A binder to this site on a bacterial mRNA interferase faces a problem of mixed chemistry: hydrophobic side chains lie among charged and polar ones, across strands and loops, and covering the former must not leave the latter without water or a partner.

The target sequence is: MAEIEIWRGDIVLVDLSGALGGEKKNDASIGARPCVVVQNDGGNRASPLTIVAPLNDAKQYKGYPTQVQVTPQDGVQKDCIVDCGHLRNIDRDARIQKWLGRLSAAAMTRVNEALKASLGL

The starting antibody Fv is: VH: QVQLVQSGAEVKKPGSSVKVSCKASGYTFTDYNINWVRQAPGQGLEWMGEIIPALGITYYNEKFKAKATITADKSTSTAYMELSSLRSEDTAVYYCARNLSKPFDAFGYWGQGTTVTVSS VL: DIQMTQSPSSLSASVGDRVTITCRASQDIIRFLNWYQQKPGKAPKLLIYYTKKLQSGVPSRFSGSGSGTDFTFTISSLQPEDIATYFCQQNGGLSITFGGGTKVEIK

The two are predicted to dock like this:
Amino acid sequence: MAEIEIWRGDIVLVDLSGALGGEKKNDASIGARPCVVVQNDGGNRASPLTIVAPLNDAKQYKGYPTQVQVTPQDGVQKDCIVDCGHLRNIDRDARIQKWLGRLSAAAMTRVNEALKASLGL
Amino acid sequence: QVQLVQSGAEVKKPGSSVKVSCKASGYTFTDYNINWVRQAPGQGLEWMGEIIPALGITYYNEKFKAKATITADKSTSTAYMELSSLRSEDTAVYYCARNLSKPFDAFGYWGQGTTVTVSS
Amino acid sequence: DIQMTQSPSSLSASVGDRVTITCRASQDIIRFLNWYQQKPGKAPKLLIYYTKKLQSGVPSRFSGSGSGTDFTFTISSLQPEDIATYFCQQNGGLSITFGGGTKVEIK
């Protein structure tokens, strides 16, 4: 079976079971966590791992430079936040359950700035 | 070899309900997703919804959200779809289908279909 | 929802003819477009996924192309066993939608 590729900016449903302490965990109302793929595509092709930023409920917005507000115009199902403050390295095959869409180029530009803030770059 | 075997044809009266089964074999049930697709007589294909059995998560086509309830039983490797408050326009063939590879929804494997006929 | 406009709705062609079917999506679906064959009384059969990848066991006379919103399915040399209805299907959004189908007959 040929495997179809996951790309940077993809929105994916991730199983974050086994999260500890303050780590981002599954959304109780969904049973998993929607996330945005933020790892560069060279890494996405060369490694079984990728890096994701979780999507949080819009009510969790606190104005942090690591939070990006997104709307259905950006490719998400409802108003929510890309949380670049809680990045997660994950095994693609083990944790990604469903491809949900792709974030708009405009939203990814804002995500890039939030990632710089998160990582001190 | 991957197989999806569905329950037999049903003839139902308006207002009743029906539960269609889809028993999977030849693969690890929780590694793939099950989708339901209907085809009314002489018509095209309509996606109804998807279940992710590993997590028990469902996604519905909004058109069918009040009509259909999709479930799975991991212990028997069986997916179900229950249709409620049946009307004559619910007469159709109902298919279950498995995605070709997680996480994408190209449907590589199909059940044989279950004909549900709703008549008074 | 992403609407899929498939054309033509039916066609007749001779054995050996090149057959072309098109689908247009109402919005950009990248390459998330799949093609199915359905014979009367049977379940659909996946022929092509991700625009142009051939499913295992599918003859090479079947092919697909396109990207974004415009997609094409081709049978390079129509055979008698290719009499069927063909459907496109997008998986480039949260919902799944199928094209209206193209009934292919032999003259």

All structures, and all gains, losses and ties in binding, are estimated by computation rather than measured. Numbering is sequential along each chain; antibody residues are marked heavy or light, and unmarked residues belong to the target. Each step mutates the template, the best design so far.

At the outset, heavy Glu50 and heavy Asp105 form salt bridges with Lys98, while heavy Asn33 and heavy Lys102 hydrogen-bond to Gln97. The first mutation, light Phe32→Tyr in CDR-L1, is predicted to leave binding about unchanged. Either ring rests against Trp99, and the hydroxyl finds no evident partner, so phenylalanine stays.

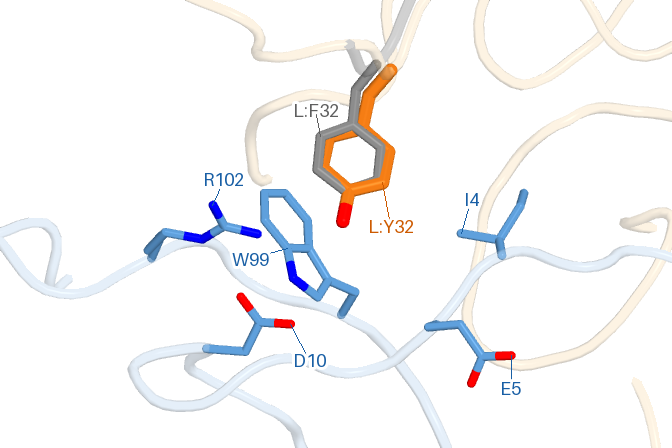
Light Phe32→Tyr beside Trp99, with the old side chain gray, the new one orange and target residues blue. Dashes in these pictures mark polar contacts in a single prediction; the text counts only contacts that most of the models share.

Light Leu94→Ile, in CDR-L3, is predicted to strengthen binding and enters the template. Both isomers contact Gln77 and Leu100, but heavy Leu55 now reaches Leu13 and Ala32, while heavy Ile52 leaves Gln97. Branching nearer the backbone may subtly adjust how the antibody sits.

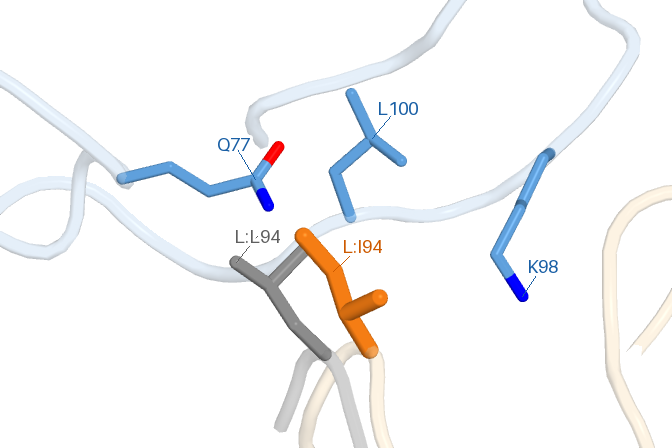
Light Leu94→Ile with Gln77, Lys98 and Leu100.

In CDR-H3, heavy Pro103→Ile is predicted to weaken binding greatly. Proline lies against Ile96, Lys98 and Trp99, and its backbone hydrogen-bonds to that of Trp99. Isoleucine loses this bond, and Trp99 also parts from heavy Phe104 and light Ile30. Proline stays in the template, where its ring probably holds the loop in a shape suited to these contacts.

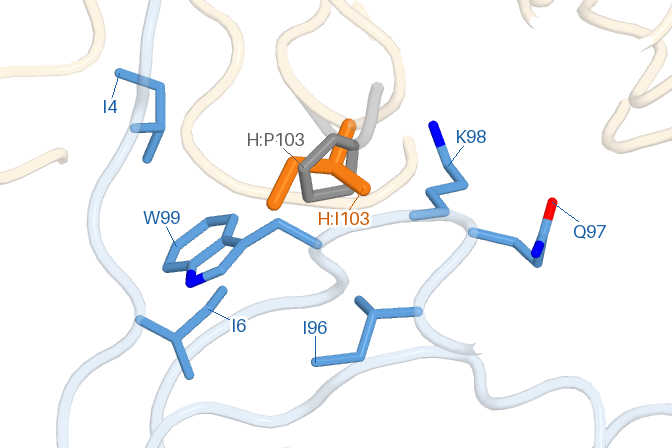
Heavy Pro103→Ile with Ile96, Gln97, Lys98 and Trp99.

The next step combines heavy Lys102→Phe with heavy Pro103→Gly, and predicted binding weakens sharply. The pose shifts: phenylalanine meets Trp99 instead of bonding to Gln97, and glycine only grazes the target. Losing a polar contact and loosening the loop could both contribute, and neither mutation is kept.

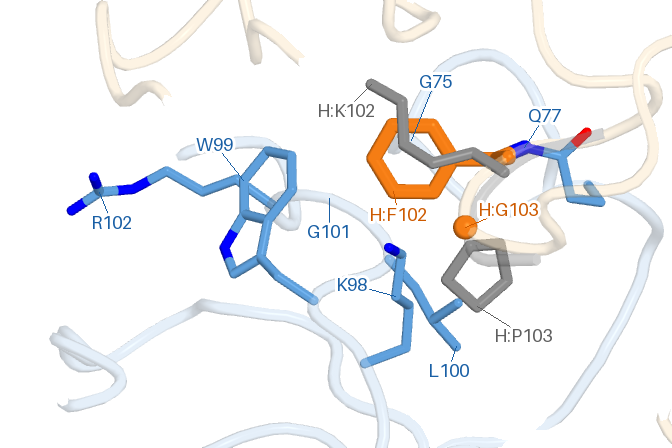
Heavy Lys102→Phe and heavy Pro103→Gly near Lys98 and Trp99, with the old binder laid onto the new pose.

Together, light Tyr50→Asn and light Gly93→Tyr are predicted to weaken binding, so the template stands. The CDR-L2 tyrosine covers Ile4, whereas the smaller, polar asparagine makes no lasting contact. The new CDR-L3 tyrosine merely brushes Trp99 and seems to offer little compensation.

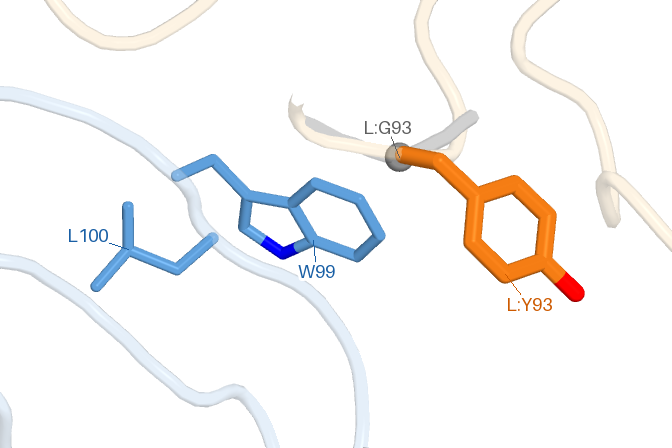
Light Gly93→Tyr near Trp99 and Leu100.

With light Ile94→Phe, predicted binding holds roughly steady, and isoleucine remains. Phenylalanine keeps the Gln77 and Leu100 contacts and adds a backbone hydrogen bond to Leu100. Light Lys53 gains a salt bridge to Glu3, but heavy Leu55 loses Leu13, so the changes may offset one another.

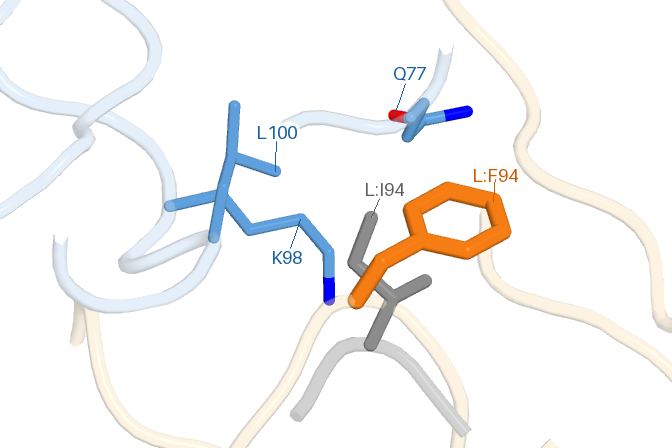
Light Ile94→Phe with Gln77, Lys98 and Leu100.

Pairing heavy Lys102→Pro with the framework mutation light Tyr49→Phe is predicted to weaken binding severely, and both are discarded. The original residues engage Gln97 and Ile4, respectively. Proline cannot donate a hydrogen bond as lysine does, but the variant cannot be placed reliably on the target, leaving the cause uncertain.

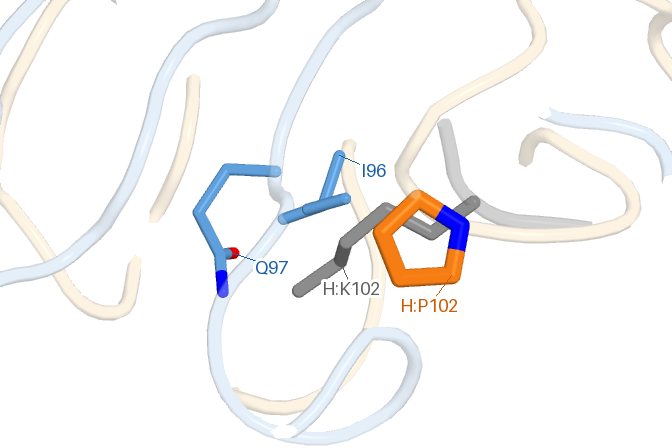
Heavy Lys102→Pro with Ile96 and Gln97.

Heavy Ser101→Asp with light Ile94→Trp gives weaker predicted binding and is set aside. Aspartate touches Ala2, where serine only skims Glu3. Tryptophan reaches the same Gln77 and Leu100 as isoleucine despite its bulk, while heavy Leu55 loses Leu13. These contacts do not show which mutation is responsible.

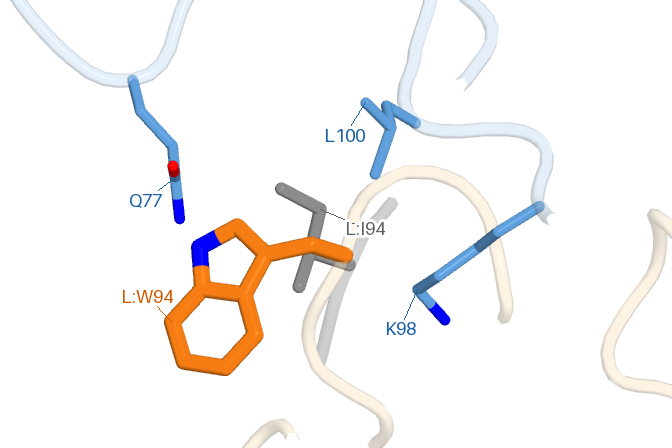
Light Ile94→Trp with Gln77, Lys98 and Leu100.

Heavy Ser101→Thr and light Tyr49→Asn are jointly predicted to weaken binding greatly, and neither is adopted. An aromatic ring that contacts Ile4 is removed, which may matter, but no dependable model of the complex emerges to support that explanation.

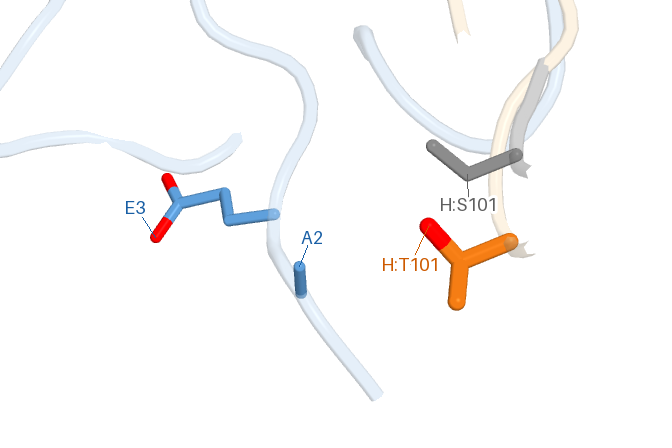
Heavy Ser101→Thr near Ala2 and Glu3.

When heavy Ile52→Phe accompanies heavy Asp105→Glu, predicted binding is much weaker, and the template is unchanged. In CDR-H2, phenylalanine adds Leu13 and Gln97 to the existing Lys98 contact, while in CDR-H3 glutamate preserves the salt bridge. However, heavy Asn33 and heavy Pro103 lose their hydrogen bonds to the target backbone. The larger side chains may crowd the strand, at a cost that a new bond from the light Ile94 backbone to Lys98 does not repay.

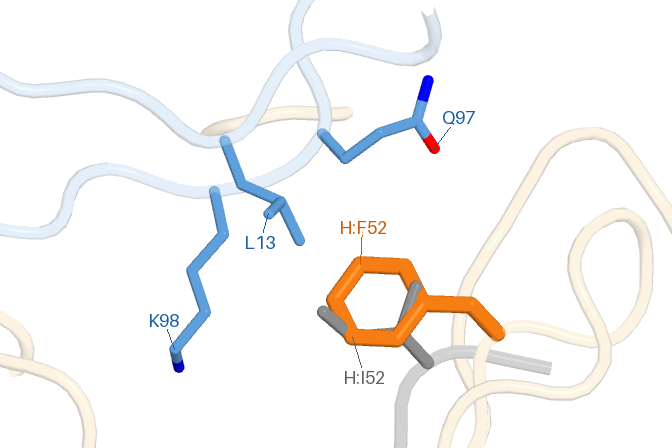
Heavy Ile52→Phe with Leu13, Gln97 and Lys98.

Light Lys53→Arg, in CDR-L2, makes little difference to predicted binding, so lysine is kept. Arginine rests against Glu3, whereas lysine has no consistent partner, but the new contact may be too peripheral to matter.

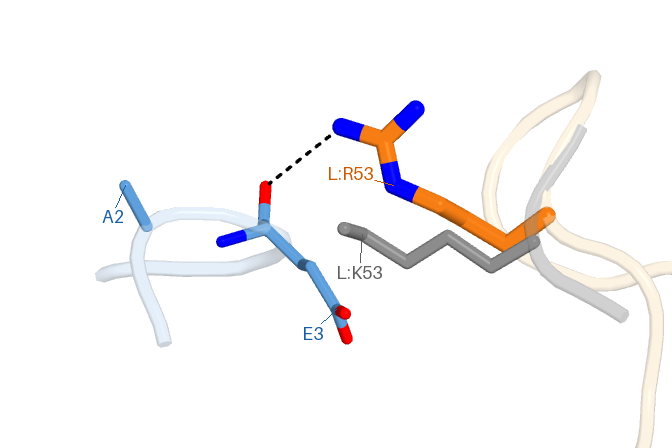
Light Lys53→Arg near Ala2 and Glu3.

Heavy Pro103→Ile combined with heavy Phe104→Tyr is predicted to strengthen binding, and both join the template. Isoleucine now lies along Ile4, Glu5 and Ile6, away from proline's partners, while tyrosine keeps Ile4 but gives up Ile6 and Trp99. The same isoleucine alone is strongly unfavorable on the same template, so its effect appears to depend on its neighbor. The pair plausibly settles CDR-H3 against the target's N-terminal segment, although tyrosine alone is untested.

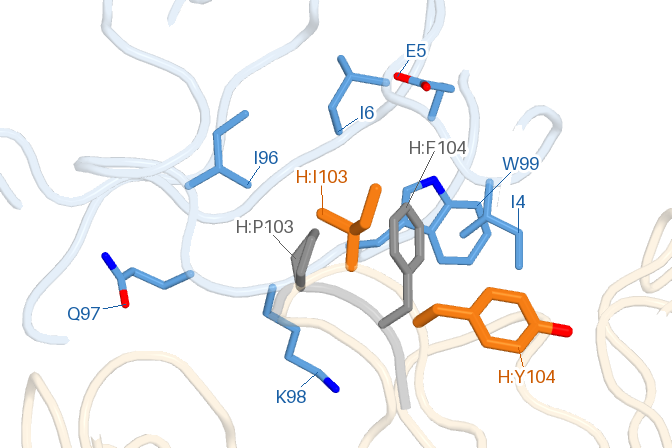
Heavy Pro103→Ile and heavy Phe104→Tyr with Ile4, Glu5, Ile6 and Trp99.

On its own, heavy Ser101→Thr is predicted to weaken binding sharply, and serine stays. Threonine reaches Ala2, whereas serine has no regular contact in this template, but heavy Lys102 loses its hydrogen bond to Gln97 and heavy Ile103 leaves Glu5. The extra methyl group may displace the rest of CDR-H3.

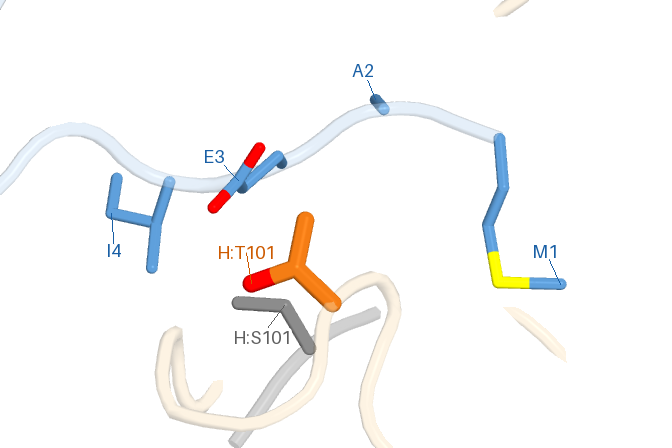
Heavy Ser101→Thr near Ala2, Glu3 and Ile4.

Much weaker binding is predicted for light Ile30→Arg, which is not carried forward. The CDR-L1 isoleucine lies against Arg102; arginine forms a salt bridge with Asp10 but brings its positive charge close to that of Arg102. Heavy Asn33 and heavy Lys102 both lose their hydrogen bonds to Gln97, suggesting that repulsion unsettles the wider interface.

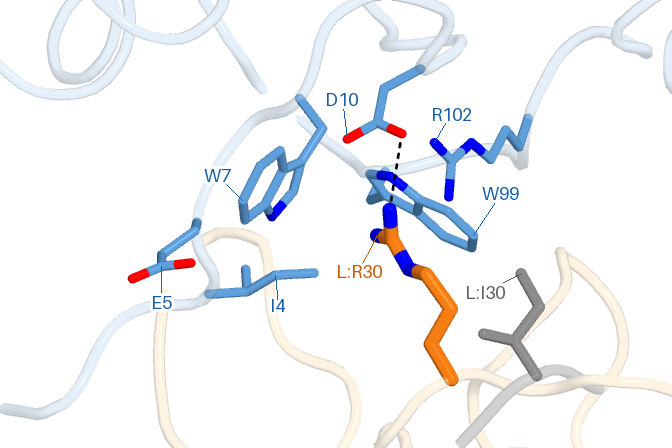
Light Ile30→Arg with Asp10, Trp99 and Arg102.

In CDR-H2, heavy Ile57→Tyr is predicted to strengthen binding and is adopted. Isoleucine scarcely reaches Leu13 and Ala32, whereas tyrosine settles against the target's Ser29 and Ile30. Its longer side chain probably spans a gap to this loop.

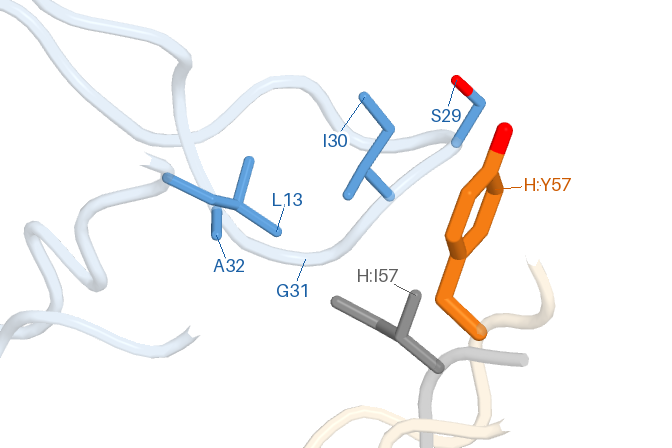
Heavy Ile57→Tyr with the target's Leu13, Ser29, Ile30 and Ala32.

The best design overall carries light Leu94→Ile, heavy Pro103→Ile, heavy Phe104→Tyr and heavy Ile57→Tyr. It is predicted to bind far more strongly than the starting antibody, and its interface is modelled with confidence.

Its sequence is: VH: QVQLVQSGAEVKKPGSSVKVSCKASGYTFTDYNINWVRQAPGQGLEWMGEIIPALGYTYYNEKFKAKATITADKSTSTAYMELSSLRSEDTAVYYCARNLSKIYDAFGYWGQGTTVTVSS VL: DIQMTQSPSSLSASVGDRVTITCRASQDIIRFLNWYQQKPGKAPKLLIYYTKKLQSGVPSRFSGSGSGTDFTFTISSLQPEDIATYFCQQNGGISITFGGGTKVEIK

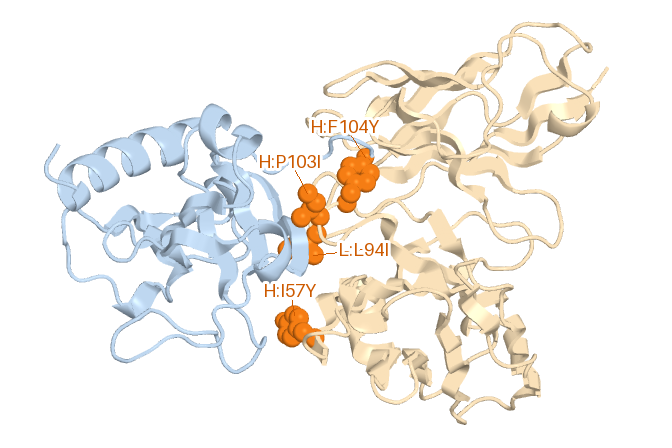
The final complex, with the target pale blue, the antibody pale orange and side chains that differ from the start as orange spheres.

For this target, the predictions favor a polar center surrounded by hydrophobic contacts. The acidic heavy Glu50 and heavy Asp105 pair with Lys98, while heavy Asn33 and heavy Lys102 supply hydrogen bonds to Gln97. Around them, the branched heavy Ile103 and the aromatic heavy Tyr104 and light Tyr50 cover Ile4, the ring of light Phe32 meets Trp99, and heavy Tyr57 reaches the Ser29 loop. Beside Leu100, light position 94 does about equally well with isoleucine or phenylalanine. The predictions disfavor arginine at light position 30, threonine at heavy position 101, and isoleucine at heavy position 103 without its neighboring tyrosine. More broadly, they argue against gaining a contact at the expense of the hydrogen bonds to Gln97.